Mutating a minibinder against a Malus UDP-glycosyltransferase domain

The target was a UDP-glycosyltransferases domain-containing protein from Malus, possibly represented here by a single domain.

Target sequence: MEQSKGRRVILFPLPFQSPTNSMLELADVLHPKGFSITIIYTRFNSLNPSTLNPNFTHHSIPVDLSETEVTMKDANVILSCLNARCVEPFKECLARLLSDDFNSEHPVACLISDTYFHFTRSLAESFKLPRIMLETVCATTLVV

Starting binder sequence: PIVTVTQDGRHVIVDVVAPATPAEMRAAYEVGADNIIDVLDESERRGEPMELKITLTFVPPPN

All structures and binding outcomes below were predicted by computation, and none was measured.

1. L40E/L56K was far inferior by the score to the starting design, which remained the template. Leu40, on the binder's helix, had rested against target Phe35, Ala109, Cys110 and Pro130. Glutamate kept only Ala109 of these and formed a salt bridge to target Arg7. On the binder's edge strand, Lys56 kept its backbone hydrogen bonds but left target Leu134 for Thr136 and Ser22. Placing charges against hydrophobic surface was probably costly, although either mutation could have dominated.

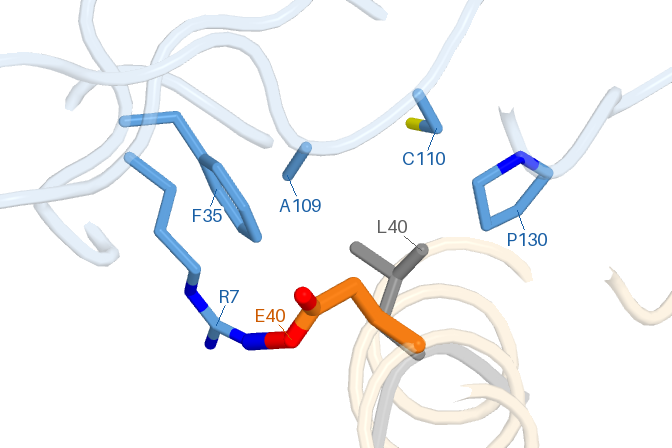
L40E beside target Arg7, Phe35, Ala109, Cys110 and Pro130, with the old side chain gray, the new one orange and target residues blue. In every panel, a dashed line is a polar contact in that particular model; the text goes by what most predictions agree on, which may be fewer bonds.

2. E51R/I54A was predicted to be strongly deleterious. Both mutations lay on the strand that paired with the target's sheet. Binder Glu51 had formed salt bridges with target Arg121 and Arg131, whereas arginine paired with Glu125 instead. Binder Ala54 lost isoleucine's contact with target Leu134 and its backbone hydrogen bond to Glu135, so both charge matching and strand packing seemed to suffer.

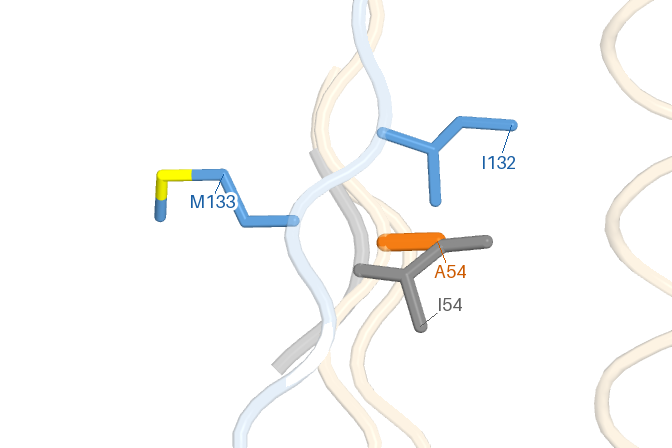
I54A near target Ile132 and Met133, with the old binder laid onto the new pose.

3. V39F/S43A was superior by the score and became the template. On the binder's helix, Val39 had only grazed target Ile132, and Ser43 had hardly reached Pro130. Phe39 now lay against both, and Ala43 settled against Pro130. Better hydrophobic cover of this patch was a plausible cause, though this step could not divide the credit.

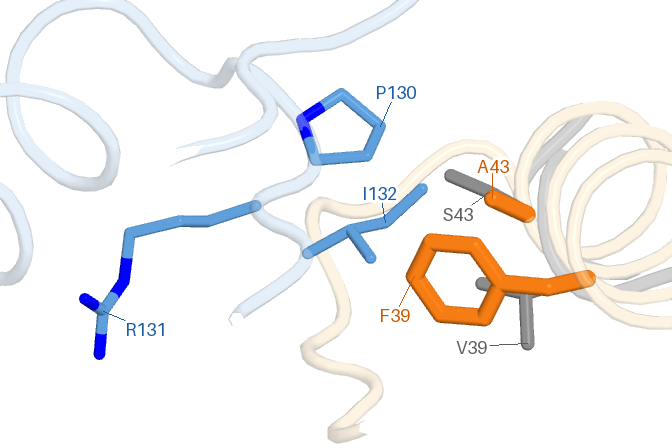
V39F and S43A with target Pro130, Arg131 and Ile132.

4. The prediction for M50Y/F58W was deleterious. Tyr50, in the binder loop before the strand, preserved the backbone hydrogen bond to target Arg131. At the strand's far end, Trp58 kept phenylalanine's backbone bonds and its contact with target Cys138, but lost Thr136. The larger ring may have fitted poorly, but these small changes did not clearly explain the decline.

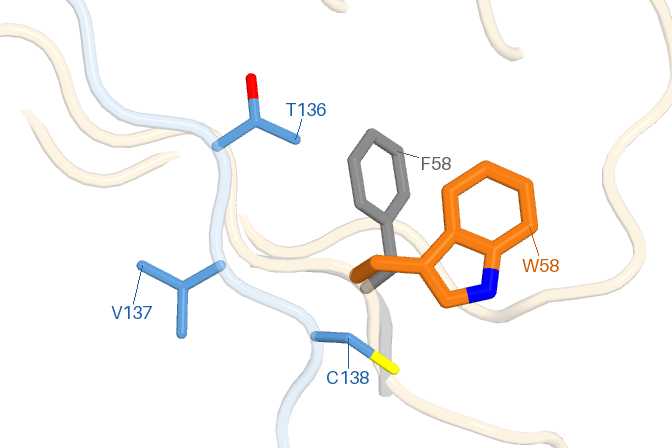
F58W with target Thr136, Val137 and Cys138.

5. F39L/F58A was predicted to be neutral, and the template stayed. Binder Leu39 still touched target Ile132 but not Pro130, which binder Leu40 and Pro49 took up. Binder Ala58 gave up the ring's contacts with target Thr136 and Cys138, as well as the backbone bond to Ala139. Neither aromatic ring appeared essential.

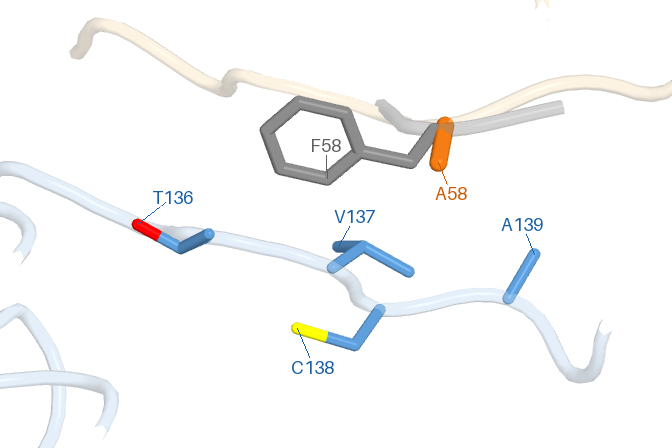
F58A with target Thr136, Val137, Cys138 and Ala139.

6. By the score, E44L/L52K was inferior. Glu44, on the binder's helix, had formed salt bridges with target Lys5 and Arg7, while leucine found no lasting partner. Binder Lys52 maintained the strand's backbone bonds but lost leucine's contact with target Ile132. Each mutation removed a chemically well-matched interaction, and either could have accounted for the result.

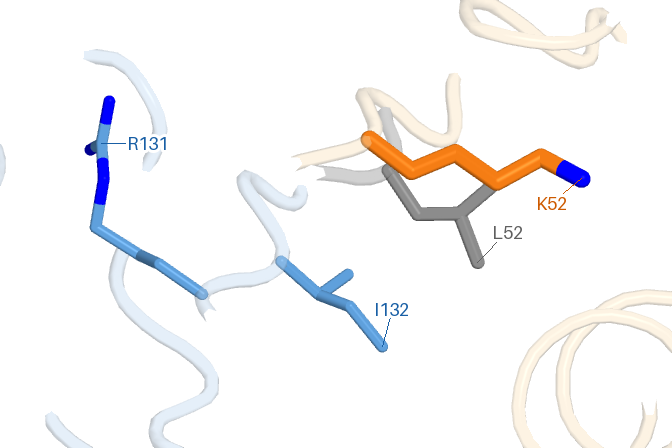
L52K with target Arg131 and Ile132.

7. L40Y/F58V came out neutral in the prediction and was not kept. Binder Tyr40 stayed against target Ala109 and left Phe35 and Cys110. It hydrogen-bonded to target Arg7, which lost its salt bridge with binder Asp41. Binder Val58 preserved the backbone bonds without phenylalanine's side-chain contacts, again suggesting that a ring was dispensable there.

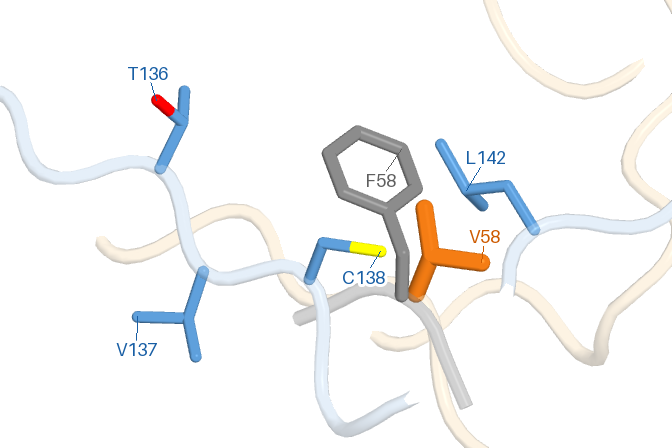
F58V with target Thr136, Val137, Cys138 and Leu142.

8. E51R/L52V proved far inferior by the score. Binder Val52 retained leucine's backbone bonds and its contact with target Ile132. Binder Arg51 gained a salt bridge to target Glu125, but put a positive charge beside Arg121 and Arg131, formerly glutamate's partners. Since step 2 also carried E51R, the charge reversal was the likelier cause.

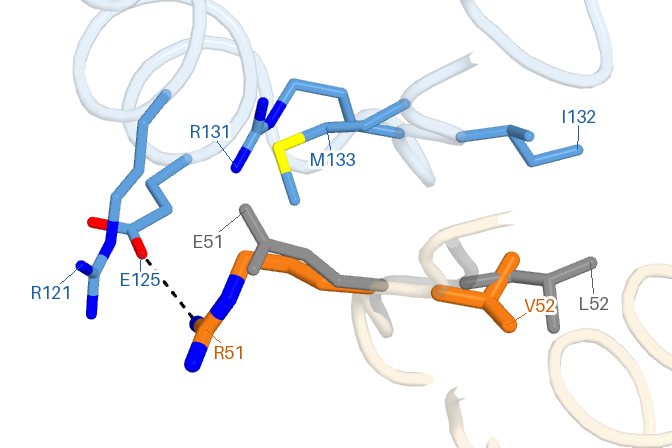
E51R and L52V with target Arg121, Glu125, Arg131, Ile132 and Met133.

9. Y29W/K53Q was neither superior nor inferior by the score. Tyr29, on the binder's helix, had lain along the target helix at Ser22, Glu25, Leu26 and Val29. Tryptophan covered the same residues, reached target Leu134 and moved the hydrogen bond from Ser22 to Glu25. On the binder's strand, Gln53 replaced lysine's salt bridge to target Glu135 with a hydrogen bond, apparently an adequate substitute.

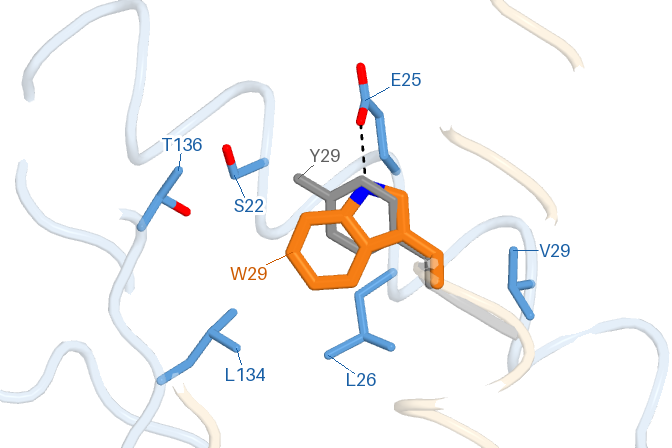
Y29W with target Ser22, Glu25, Leu26, Val29, Leu134 and Thr136.

10. For I54N/P60F, the predicted effect was strongly deleterious, and the pose shifted. Binder Asn54 lost the contact with target Leu134, and its backbone bonded to Arg131 and Met133 instead of Met133 and Glu135. Binder Pro60 had scarcely met target Ala139, but phenylalanine touched Thr136 and made backbone bonds to Val137 and Ala139. The strand had slipped in register. Together with step 2, this suggested that Ile54 anchored it, though Phe60 may also have favored the slip.

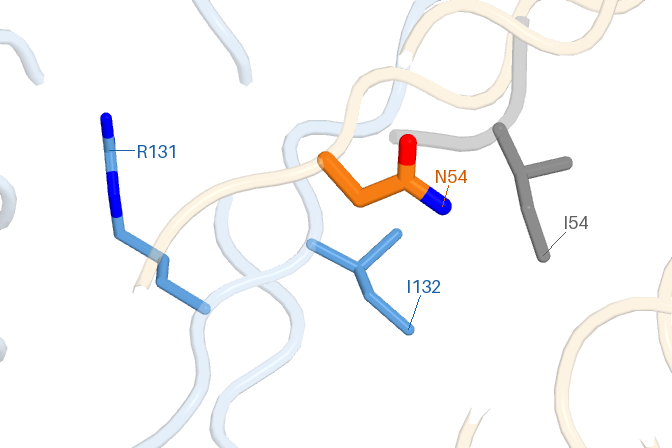
I54N near target Arg131 and Ile132, with the old binder laid onto the new pose.

11. F39S/L40M was inferior to the template by the score. Binder Ser39 lost target Pro130 and only brushed Ile132, while binder Met40 reproduced leucine's contacts with target Phe35, Ala109 and Cys110. A small polar residue may have left the hydrophobic patch poorly covered, but a cost from the flexible methionine could not be excluded.

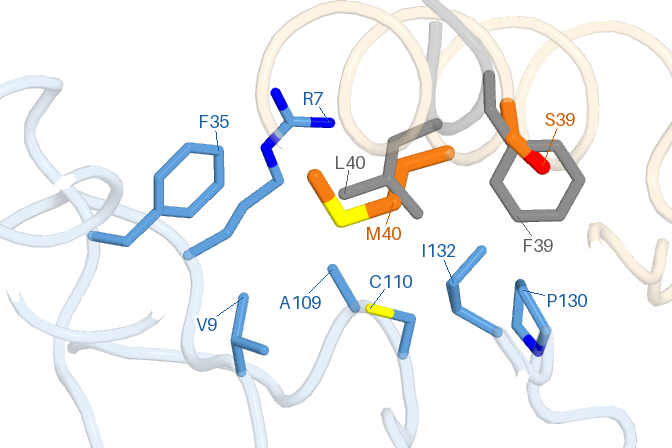
L40M and F39S with target Arg7, Val9, Phe35, Ala109, Cys110, Pro130 and Ile132.

12. A neutral effect was predicted for Y29L/L40I. Binder Leu29 lost tyrosine's hydrogen bond to target Ser22 but still lay against Glu25, Leu26 and Val29. Binder Ile40 kept leucine's partners and also touched target Arg7. A branched hydrophobic residue seemed sufficient at both helix positions.

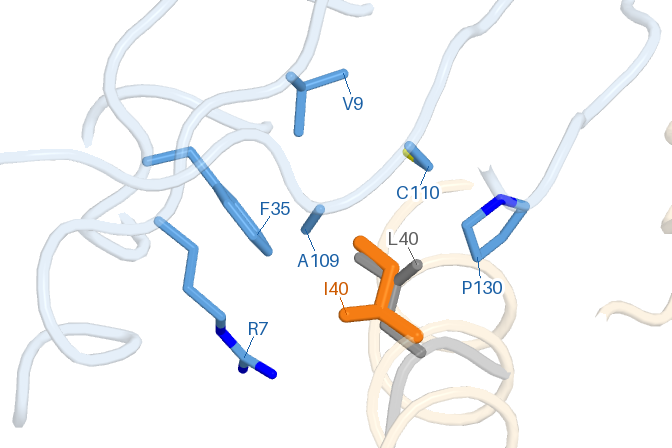
L40I with target Arg7, Val9, Phe35, Ala109, Cys110 and Pro130.

13. Y29S/F58I was likewise predicted to be neutral. Binder Ser29 made only glancing contact with the target helix. Binder Ile58 kept target Cys138 and the backbone bond to Val137, but lost Thr136 and the bond to Ala139. For all its contacts, binder Tyr29 apparently contributed little that was indispensable.

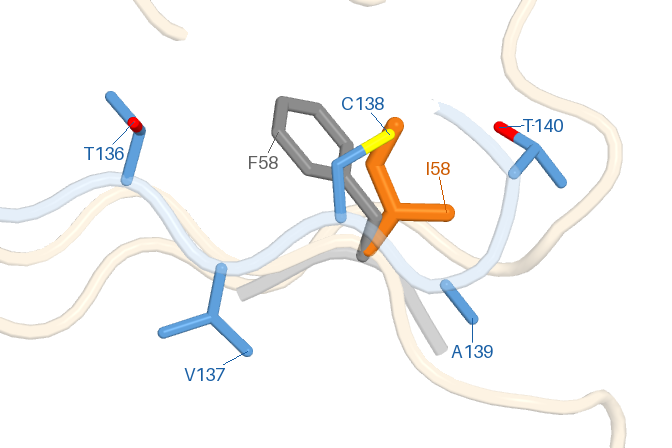
F58I with target Thr136, Val137, Cys138, Ala139 and Thr140.

14. V3T/F39V was level with the template by the score and was not adopted. Position 3, on the binder's first strand, had no persistent target contact before or after. Restored Val39 left target Pro130 and only grazed Ile132, while binder Leu40 and Pro49 returned to Pro130. This argued against crediting Phe39 alone in step 3 and hinted at a role for Ala43.

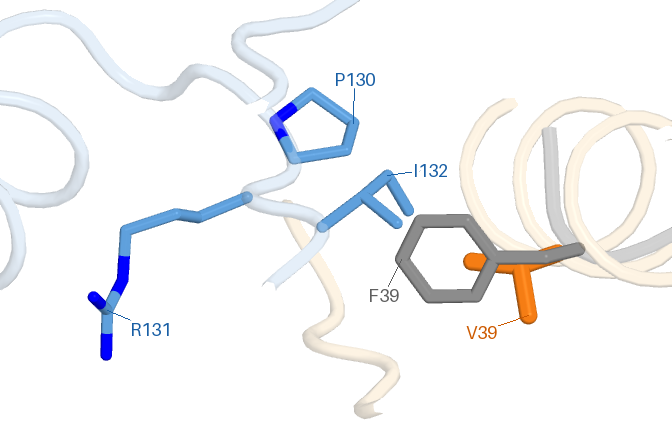
F39V with target Pro130, Arg131 and Ile132.

15. The pair D34E/I37V was predicted to be neutral. On the binder's helix, Glu34 lost aspartate's salt bridge to target Lys33. Val37 gave up isoleucine's contacts with target Gln3 and Lys33 but held on to Phe35. The lost interactions were probably peripheral.

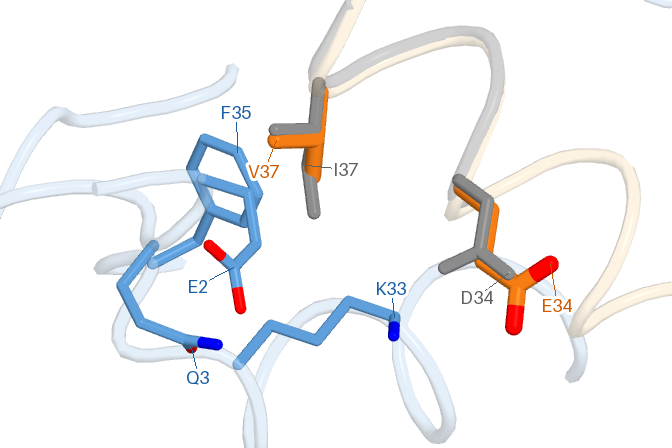
I37V and D34E with target Glu2, Gln3, Lys33 and Phe35.

16. I37L/L56A was predicted to be deleterious. Binder Leu37 kept isoleucine's partners and added target Ser4, while binder Ala56 preserved the backbone bonds to target Glu135 and Val137. The contacts did not explain the loss. Shortening Leu56 may have loosened nearby packing, which would also fit its replacement in step 1.

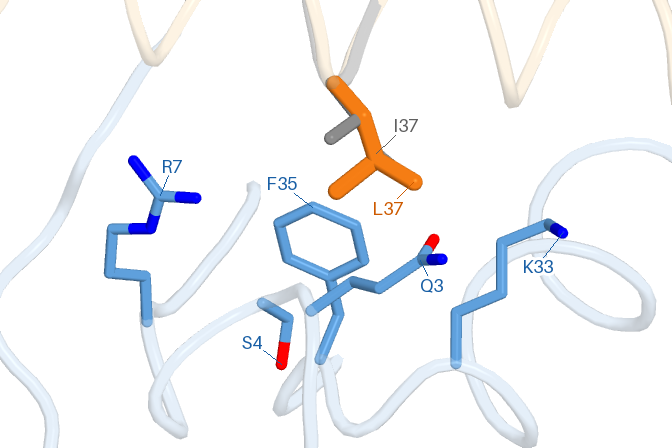
I37L with target Gln3, Ser4, Arg7, Lys33 and Phe35.

17. E24R/L52M was predicted to be beneficial and was carried forward as the template. Position 24, on the binder's helix, made no stable target contact with either side chain. Binder Met52, like leucine, lay against target Ile132 and made backbone bonds to Arg131 and Met133. Methionine may have fitted better, or Arg24 may have acted indirectly, but the contacts did not reveal the reason.

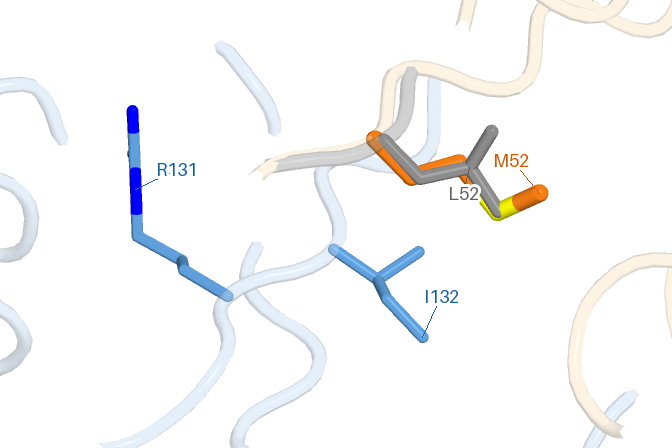
L52M with target Arg131 and Ile132.

18. Against this template, E51N/K53F was inferior by the score. Binder Asn51 offered a hydrogen bond to target Arg131 in place of the salt bridges to Arg121 and Arg131. Binder Phe53 touched target Thr115, Met133 and Glu135, but could not pair electrostatically with Glu135. As Gln53 had been tolerated in step 9, losing Glu51 was the more likely problem, though the ring may have contributed.

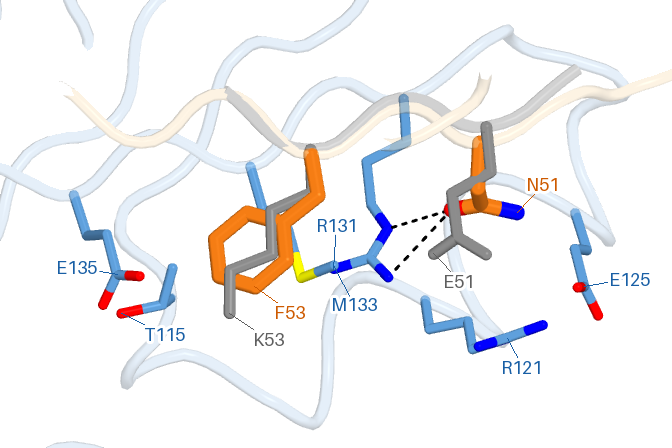
K53F and E51N with target Thr115, Arg121, Glu125, Arg131, Met133 and Glu135.

19. L40M/P60W was deleterious in the prediction. Binder Met40 kept leucine's partners and added target Val9. Trp60, just beyond the binder's strand, exchanged proline's contact with target Thr140 for a backbone bond to Ala139. Met40 and an aromatic residue at position 60 had each appeared in an earlier inferior design, so neither could be singled out.

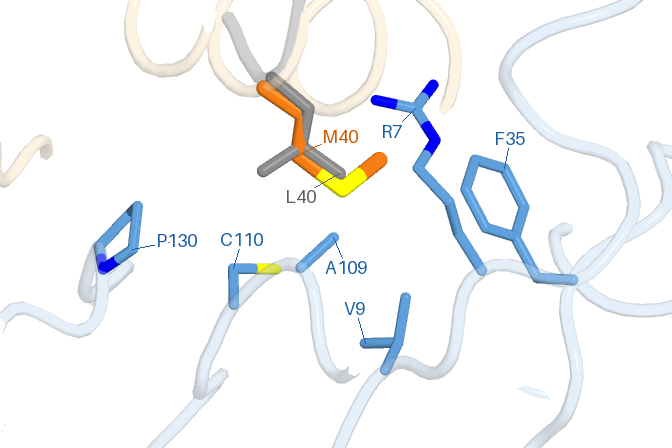
L40M with target Arg7, Val9, Phe35, Ala109, Cys110 and Pro130.

The best design came from step 17 and carried E24R/V39F/S43A/L52M. It was far superior to the start by the score, and its interface was predicted with confidence.

Final binder sequence: PIVTVTQDGRHVIVDVVAPATPARMRAAYEVGADNIIDFLDEAERRGEPMEMKITLTFVPPPN

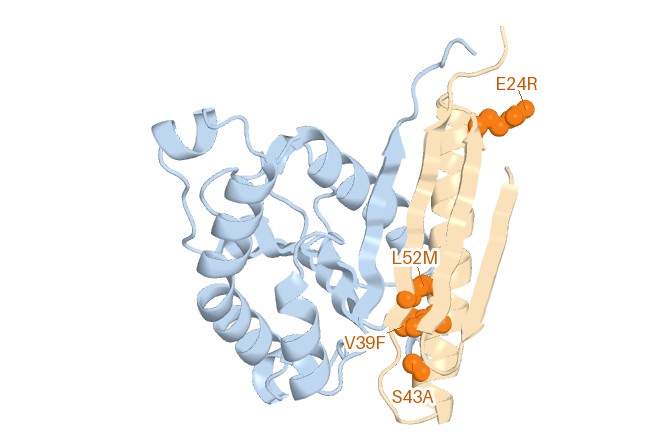
The final complex, with the target pale blue, the binder pale orange and side chains that differ from the start as orange spheres.

The predictions favored a binder strand paired in register with the target from Arg131 to Ala139, with a helix covering the adjacent hydrophobic surface. Because mutations came in pairs, the preferences at individual positions remained inferences. On the strand, the best-supported choices were Glu51, facing target Arg121 and Arg131, and Ile54, against target Ile132 and Leu134. Methionine or leucine suited binder position 52, as did leucine at 56 and either lysine or glutamine at 53, opposite target Glu135.

On the binder's helix, the predictions favored a hydrophobic residue at 39 and alanine at 43, near target Pro130 and Ile132. Position 40 accepted leucine, isoleucine or tyrosine, and Glu44 complemented target Arg7. Binder position 29 tolerated both large and small side chains, and 58 tolerated smaller hydrophobic ones.

The predictions weighed most heavily against a positive charge at binder position 51, a small or polar residue at 54, and charges introduced together at 40 and 56. With less certainty, they also disfavored Ser39, Met40, Lys52, Ala56, Trp58 and aromatic replacements for Pro60 in the binder.